A nanobody against an XRE-family regulator from Amycolatopsis

The target was a transcriptional regulator from Amycolatopsis with an XRE-family helix-turn-helix domain, and the sequence used may be just one domain of the protein.

Target sequence: MHEATPELGAALRAARKNAHWGVRELARRVGVHPAVISSWELGHRTPKPLDVAGILGALGVVGEQRQWILRMALTADLDRSLPGG

Starting nanobody: QVQLQESGGGLVQAGGSLRLSCAASEHISGIFATGWFRQAPGKEREFVAAINPFYGITYYADSVKGRFTISRDNAKRTQYLQMSSLKPEDTAVYYCAARTRPGNPRRPSDISYWGQGTQVTVSS

A model of the two together, with the target as the first chain:
């Protein structure tokens, strides 16, 4: 059973909404299908740290907010990379 | 040394309301999230609610959704749990909690700091 990453997805959705971007606009900017953005935001998929960095760059997220989200992305990537299950 | 201090617990009748408060004794460097857990006698400590420091993102246990509201006052290093429509099964010791790293908001083992706990008793 895959564990969702609700904090990261929720943070990405909040960041997008705070910047007043729609899912389709962000998807176009970062070069993925809109369903991929939705899947990341809902925690059905875990984005790679580089995907998160690209999203944050497109949205203009900087400083402490950026670091907070990136720490989640890095932690989620390590958990997915570890043997088990 | 950081201490989390809860207040606002007590005895209340079913259907009533209480507001719990949690204040940190000093600044906690690297706070990732804060929240509330509870523990009834003979049961494991269970997640109640959490709030992140940015965007006002909140999480709730299914058993409390729609009845409990977590919030924070950024200026006062204080978080609140507003409990409404209380039921006898909400009776427990409520613990304030803080995490200093990413993790699962629902997992007690990810918590870095715990408060001492405040008793909430809901009579029928």
């Amino acid at each position: 059973m895959h564990e969702a990453t609700p904090e990261l997805g929720a943070a990405l959705r909040a960041a997008r909404k705070n910047a007043h971007w729609g899912v389709r606009e962000l998807a176009r900017r970062v070069g993925v299908h809109p369903a991929v953005i939705s899947s990341w935001e809902l925690g059905h998929r875990t984005p790679k740290p580089l995907d998160v960095a690209g999203i944050l760059g497109a949205l203009g997220v900087v400083g402490e907010q950026r670091q907070w989200i990136l720490r989640m992305a890095l932690t989620a990537d390590l958990d997915r990379s570890l043997p088990g299950g | 040394q950081v201490q989390l201090q809860e207040s606002g617990g007590g005895l209340v009748q079913a259907g009533g309301s209480l507001r719990l408060s949690c204040a940190a004794s000093e600044h906690i460097s690297g706070i990732f999230a804060t929240g509330w857990f509870r523990q009834a006698p003979g049961k494991e400590r269970e997640f109640v609610a959490a709030i992140n420091p940015f965007y006002g993102i909140t999480y709730y246990a299914d058993s409390v959704k729609g009845r409990f509201t977590i919030s924070r006052d950024n200026a006062k290093r204080t978080q609140y749990l507003q409990m409404s429509s209380l039921k006898p099964e909400d009776t427990a010791v409520y613990y304030c909690a803080a995490r200093t790293r990413p993790g699962n908001p629902r997992r007690p083992s990810d918590i870095s700091y715990w408060g001492q706990g405040t008793q909430v008793t809901v009579s029928s």

The site lay mainly on two helical stretches of the target, E7 to N18 and E64 to T75, together with its N-terminal tail. It offered a patch of alanines, the large ring of W68, and charges including E7, E64 and R71. Nanobody residues are numbered straight along the chain, without an antibody scheme. Every structure and every statement about binding here was computed, and none was measured. Each variant was compared with the baseline, the best design up to that point.

The first variant paired F54S with G103Y, and it ranked far lower than the start. No reliable pose emerged. The binder's F54 had rested against the target's E64, Q65 and W68, a surface serine probably could not cover, although the bulky new tyrosine may also have interfered.

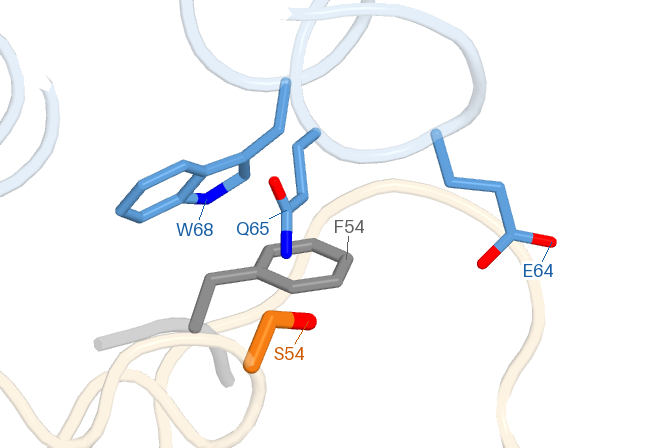
F54S beside the target's E64, Q65 and W68, laid onto the earlier pose, with the old side chain gray, the new one orange and target residues blue. Dashes in these pictures mark polar contacts in a single prediction; only those that persist from model to model count as bonds in the text.

With N52T and R101G, the nanobody was predicted to bind better, and both swaps entered the baseline. Threonine lay against the target's W68 as asparagine had, and position 101 still only grazed the target's R71. Some packing on the first helix was actually lost, so the contacts did not explain the gain. Removing a positive charge near R71 may have helped.

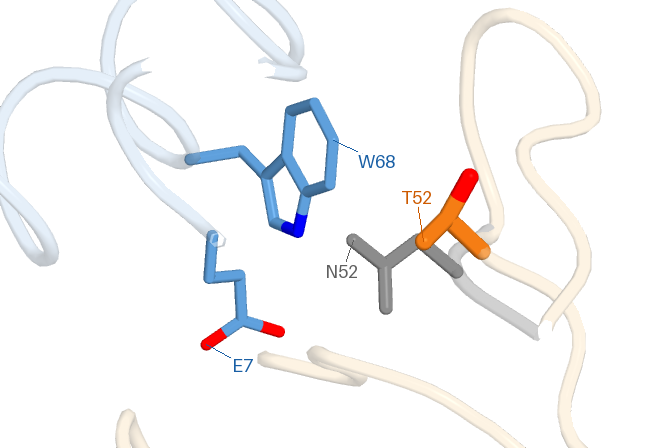
N52T with the target's E7 and W68.

T52P and P108A together ranked far lower, leaving no dependable model of the complex. Position 108 had made no steady contact, whereas T52 touched the target's W68. Proline there may have distorted CDR2.

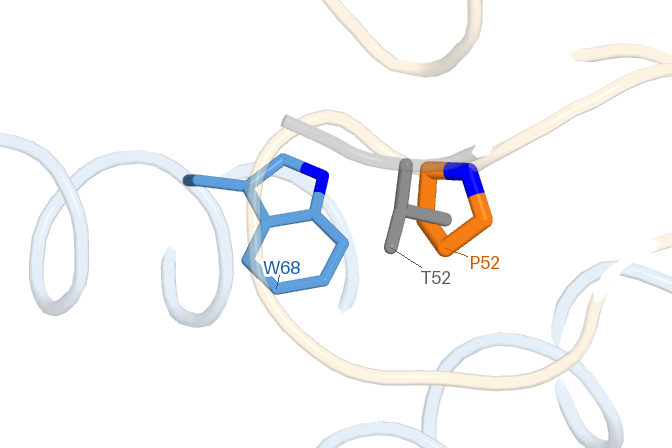
T52P next to the target's W68.

Next came G30N, Y55F, T100A and P105F, which were predicted to bind far worse. The pose was uncertain. The binder's Y55 had hydrogen-bonded to the target's Q65, which a phenylalanine side chain cannot do, but any of the four swaps could have contributed.

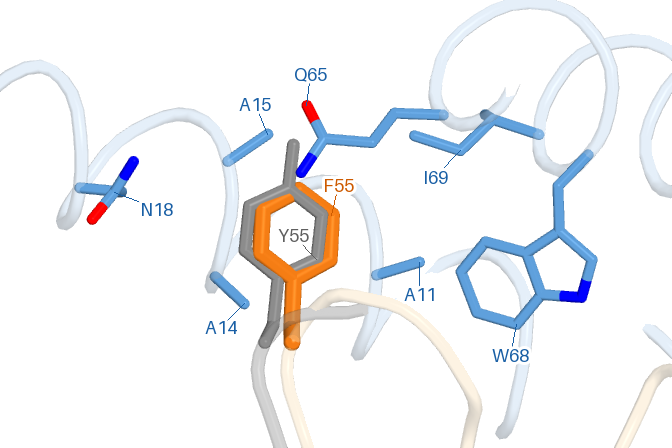
Y55F among the target's A14, A15, N18, Q65 and W68.

A variant carrying F32W, Y55G, Y59H and G101Q also ranked far lower. Tryptophan kept the backbone hydrogen bond to the target's W68 but shifted its packing from that ring toward T75. Glycine gave up nearly everything Y55 had touched. The binder's H59 gained a hydrogen bond to the target's E7, while its R99 lost the salt bridge to that glutamate. New polar contacts apparently did not cover these losses.

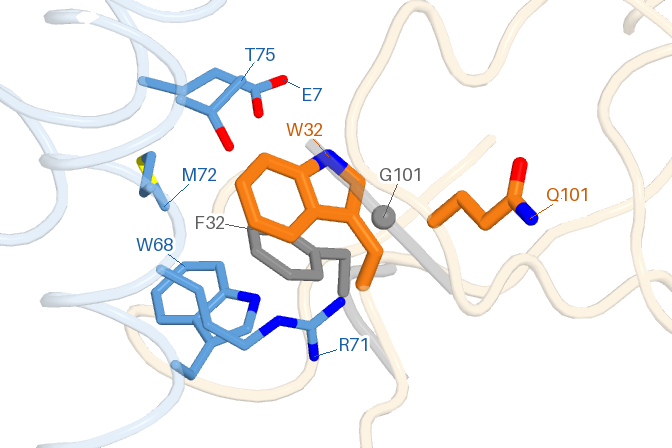
F32W and G101Q with the target's E7, W68, R71, M72 and T75.

Combining I31L, P53K, F54L and P102I gave far worse predicted binding and no trustworthy pose. Positions 53 and 54 had leaned on the target's W68, and P102 on its R71, M72 and T75. Both loops were altered at once, so the cause remained open.

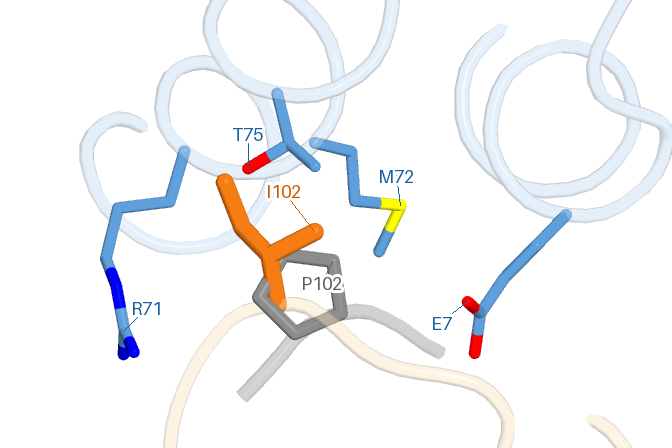
P102I laid onto the earlier pose, near the target's R71, M72 and T75.

The set P53V, Y55S, I57L and G101E ranked far below the baseline, again without a settled pose. The binder's Y55 had reached from the target's A14, A15 and N18 across to W68. Serine is too short to span that gap, making it a plausible suspect.

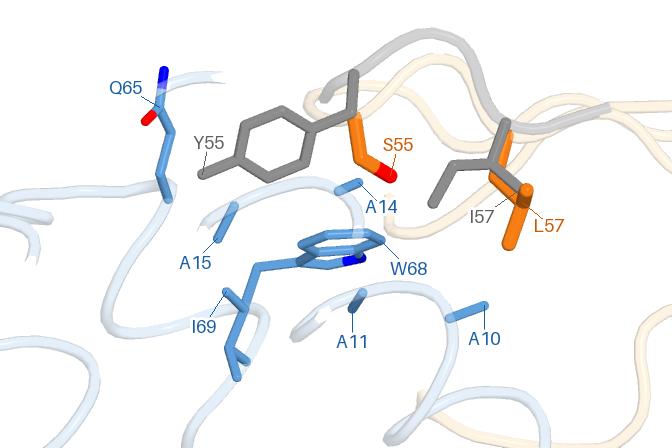
Y55S and I57L laid onto the earlier pose, with the target's A10, A14, A15 and W68.

G30L with R99K was predicted to bind worse. Position 30 gained packing on the target's Q67 and a backbone hydrogen bond to R71, but lysine did not keep arginine's salt bridge to the target's E7. Charge alone seemed insufficient, perhaps because arginine reaches farther and can hydrogen-bond through a broad, flat tip.

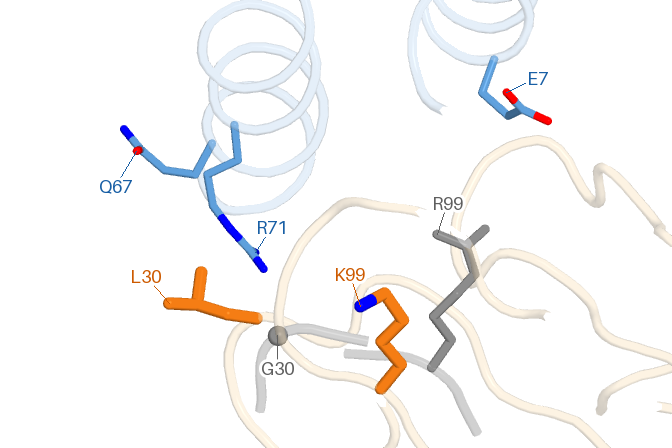
G30L and R99K with the target's E7, Q67 and R71.

The swaps P53V, G56D, R106G and D110A ranked higher, and all four were carried forward. Valine took over proline's contact with the target's W68, and the binder's I57 regained its packing on the target's A11. The other three positions had no steady contact before or after, so any effect they had was presumably indirect. P53V was evidently tolerable, despite its earlier company.

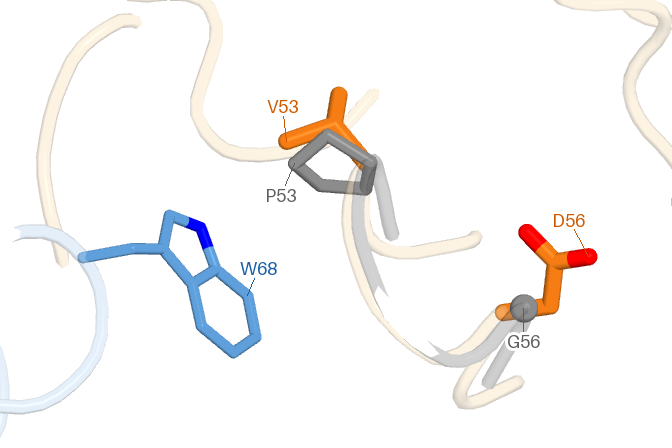
P53V and G56D with the target's W68.

Y55F and T100S ranked lower than this new baseline. Position 100 kept its backbone hydrogen bond to the target's R71. Phenylalanine still covered the target's A14, A15 and N18, but lost both the hydrogen bond to Q65 and the packing on W68. That suggested the tyrosine hydroxyl helped seat the ring.

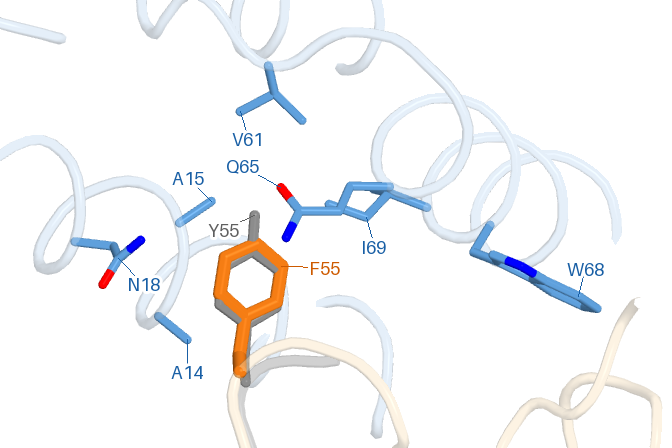
Y55F with the target's A14, A15, N18, Q65 and W68.

For G30Q, T52L, Y55H and G101I, predicted binding was far worse, and no convincing pose was found. Leucine may have crowded the target's W68, or histidine may have been too small to replace tyrosine. The variant could not separate these possibilities.

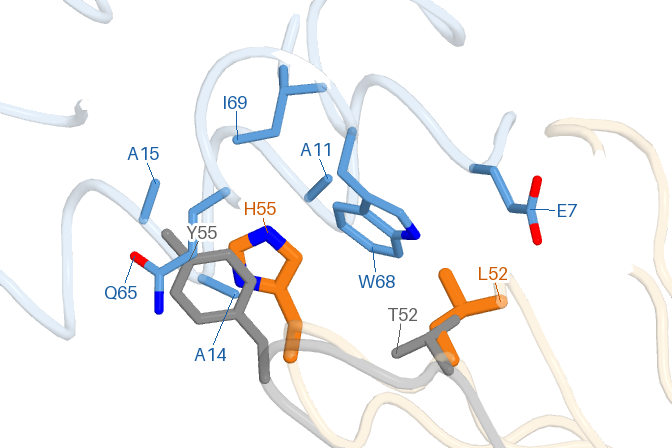
Y55H and T52L laid onto the earlier pose, near the target's A14, Q65 and W68.

V53I and G101Y left the ranking about level, and neither was kept. Isoleucine met the target's W68 much as valine had, and tyrosine only brushed R71. The binder's G30 gained a backbone hydrogen bond to R71, but the added bulk seemed to find little to fill.

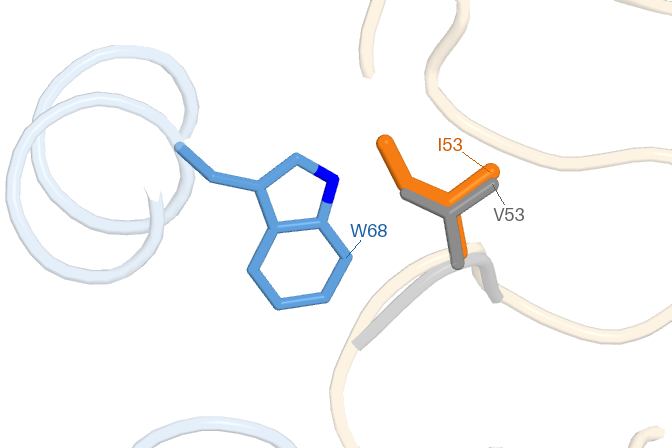
V53I beside the target's W68.

F32L together with T52P ranked far lower, with the binder's placement unresolved. Its F32 had covered the target's W68, R71 and M72, which a smaller leucine might do less well. However, proline at 52 had now appeared in two such results and was equally suspect.

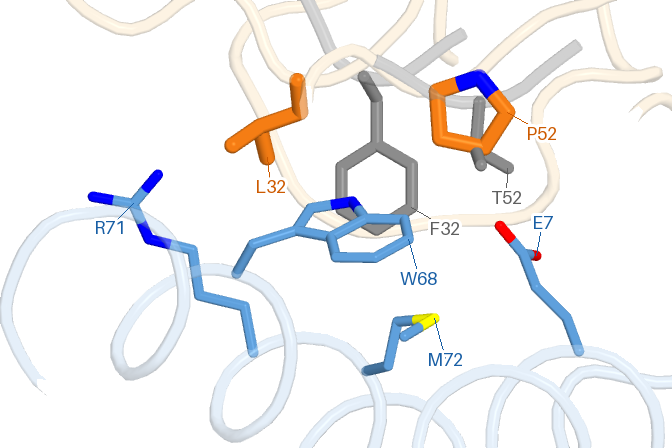
F32L and T52P with the target's W68, R71 and M72.

With Y59D and R99D, the design was predicted to bind far worse. Neither aspartate held a steady contact. The salt bridge to the target's E7 vanished, as did the hydrogen bond from the binder's Y55 to the target's Q65. Two acids near E7 were probably repelled by it.

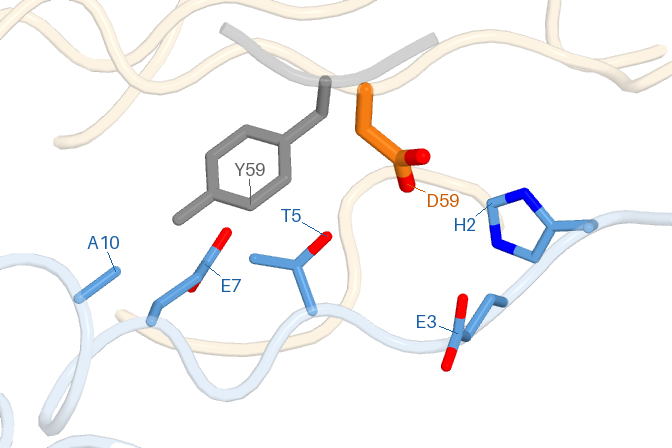
Y59D near the target's E3, T5, E7 and A10.

G30D, F54L, R99T and G103N ranked far lower as a group, and the nanobody adopted a different pose. Its L54 now sat on the target's A10, away from W68, and its N103 hydrogen-bonded to the target's Q65. Losing both the F54 ring and the R99 salt bridge may have released the original orientation.

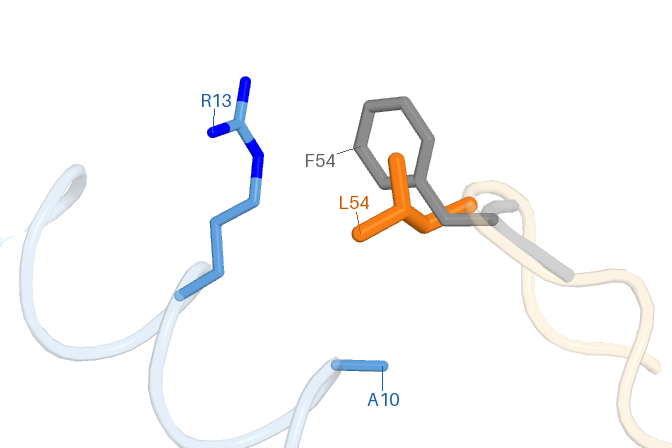
F54L with the target's A10 and R13, the old binder laid onto the new pose.

V53R with P108A was predicted to bind better, and the pair joined the baseline. Arginine traded valine's packing on the target's W68 for a salt bridge to E64. The binder's Y59 also gained a hydrogen bond to the backbone of the target's T5, and its P105 packed on E7 again. The bridge was the most natural explanation, although A108, still out of contact, could have changed the shape of CDR3.

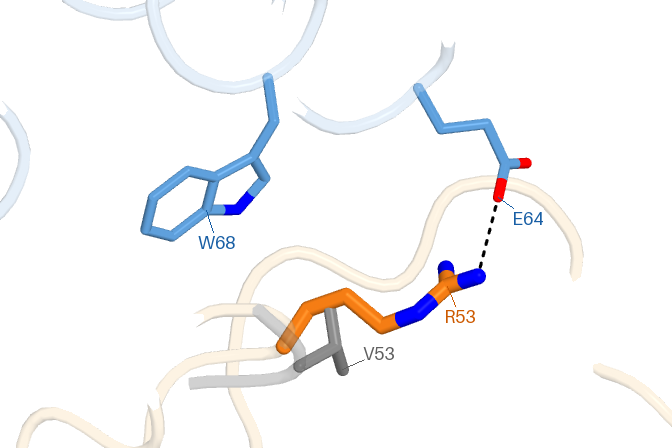
V53R with the target's E64 and W68.

Y59R and R99Y ranked lower. The salt bridge to the target's E7 now came from position 59, while Y99 made no steady contact. The old Y59 contacts with the target's A4 and T5 disappeared, and the binder's P105 no longer packed on E7. Moving the charge apparently cost the contacts around it.

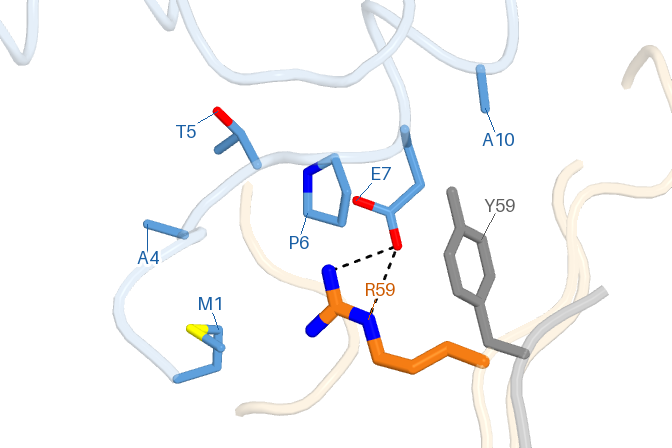
Y59R with the target's A4, T5 and E7.

The combination R53S, Y55R, R99T and T100V was predicted to bind far worse and yielded no credible pose. It removed the binder's partners for the target's E64 and E7 along with the Y55 ring, probably too much support to lose together.

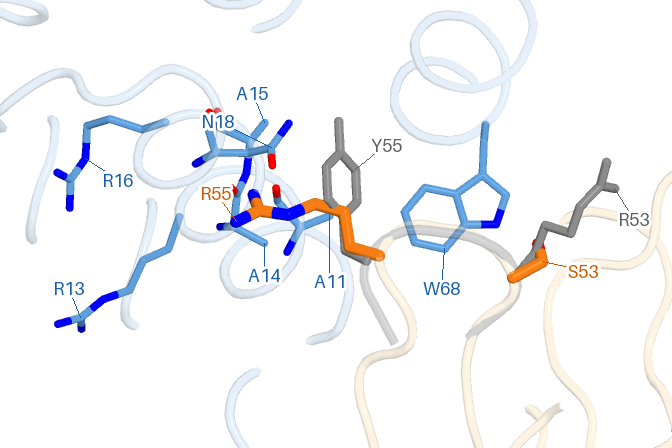
Y55R and R53S laid onto the earlier pose, near the target's A14, R16, N18 and W68.

A variant with F32Q, I57V, Y59W and P102I ranked lower. Glutamine hydrogen-bonded to the target's W68 but lost phenylalanine's packing, and the shorter valine only skimmed the target's A10 and A14. Tryptophan packed on the target's P6, E7 and A10 without the bond to T5. Isoleucine preserved proline's contacts, although the binder's T100 lost its bond to the target's R71. Reduced nonpolar coverage was a likely cause.

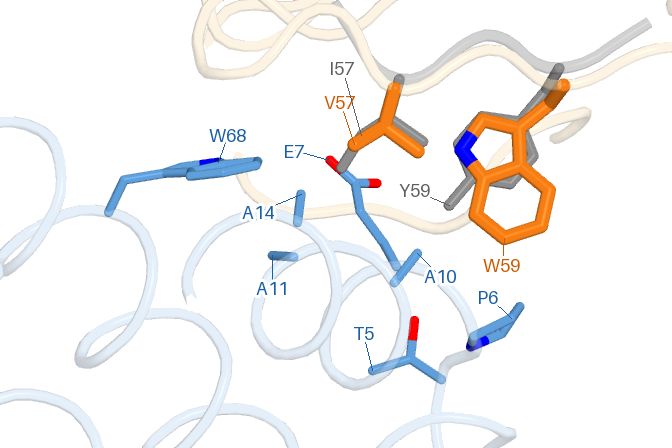
Y59W and I57V with the target's P6, E7, A10 and A14.

The best design overall was therefore the one reached with V53R and P108A. It ranked far higher than the start, had a confidently modelled interface, and carried N52T, P53R, G56D, R101G, R106G, P108A and D110A.

Final nanobody: QVQLQESGGGLVQAGGSLRLSCAASEHISGIFATGWFRQAPGKEREFVAAITRFYDITYYADSVKGRFTISRDNAKRTQYLQMSSLKPEDTAVYYCAARTGPGNPGRASAISYWGQGTQVTVSS

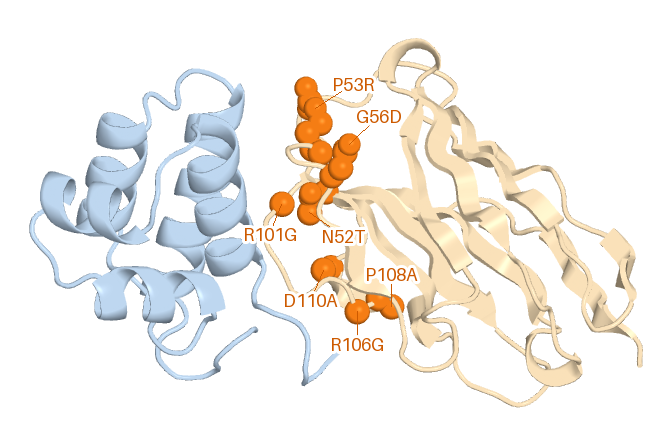
The final complex, with the target pale blue, the binder pale orange and side chains that differ from the start as orange spheres.

For this target, the predictions favored aromatic binder residues gathered around its W68: phenylalanine at 32 and 54, and tyrosine at 55, which also covered the alanine patch and hydrogen-bonded to Q65. They favored arginine at 99 for the target's E7 and at 53 for its E64. In support, the binder's T52 sat against W68, I57 covered A10 and A11, Y59 held the N-terminal tail, and T100 and P102 met the helix around R71.

The predictions disfavored variants that shrank those aromatics, replaced Y55 or R99, put proline at 52, or brought acids toward the target's E7. Since swaps always came in groups, these preferences were inferred from recurring patterns, and no single swap was tested alone.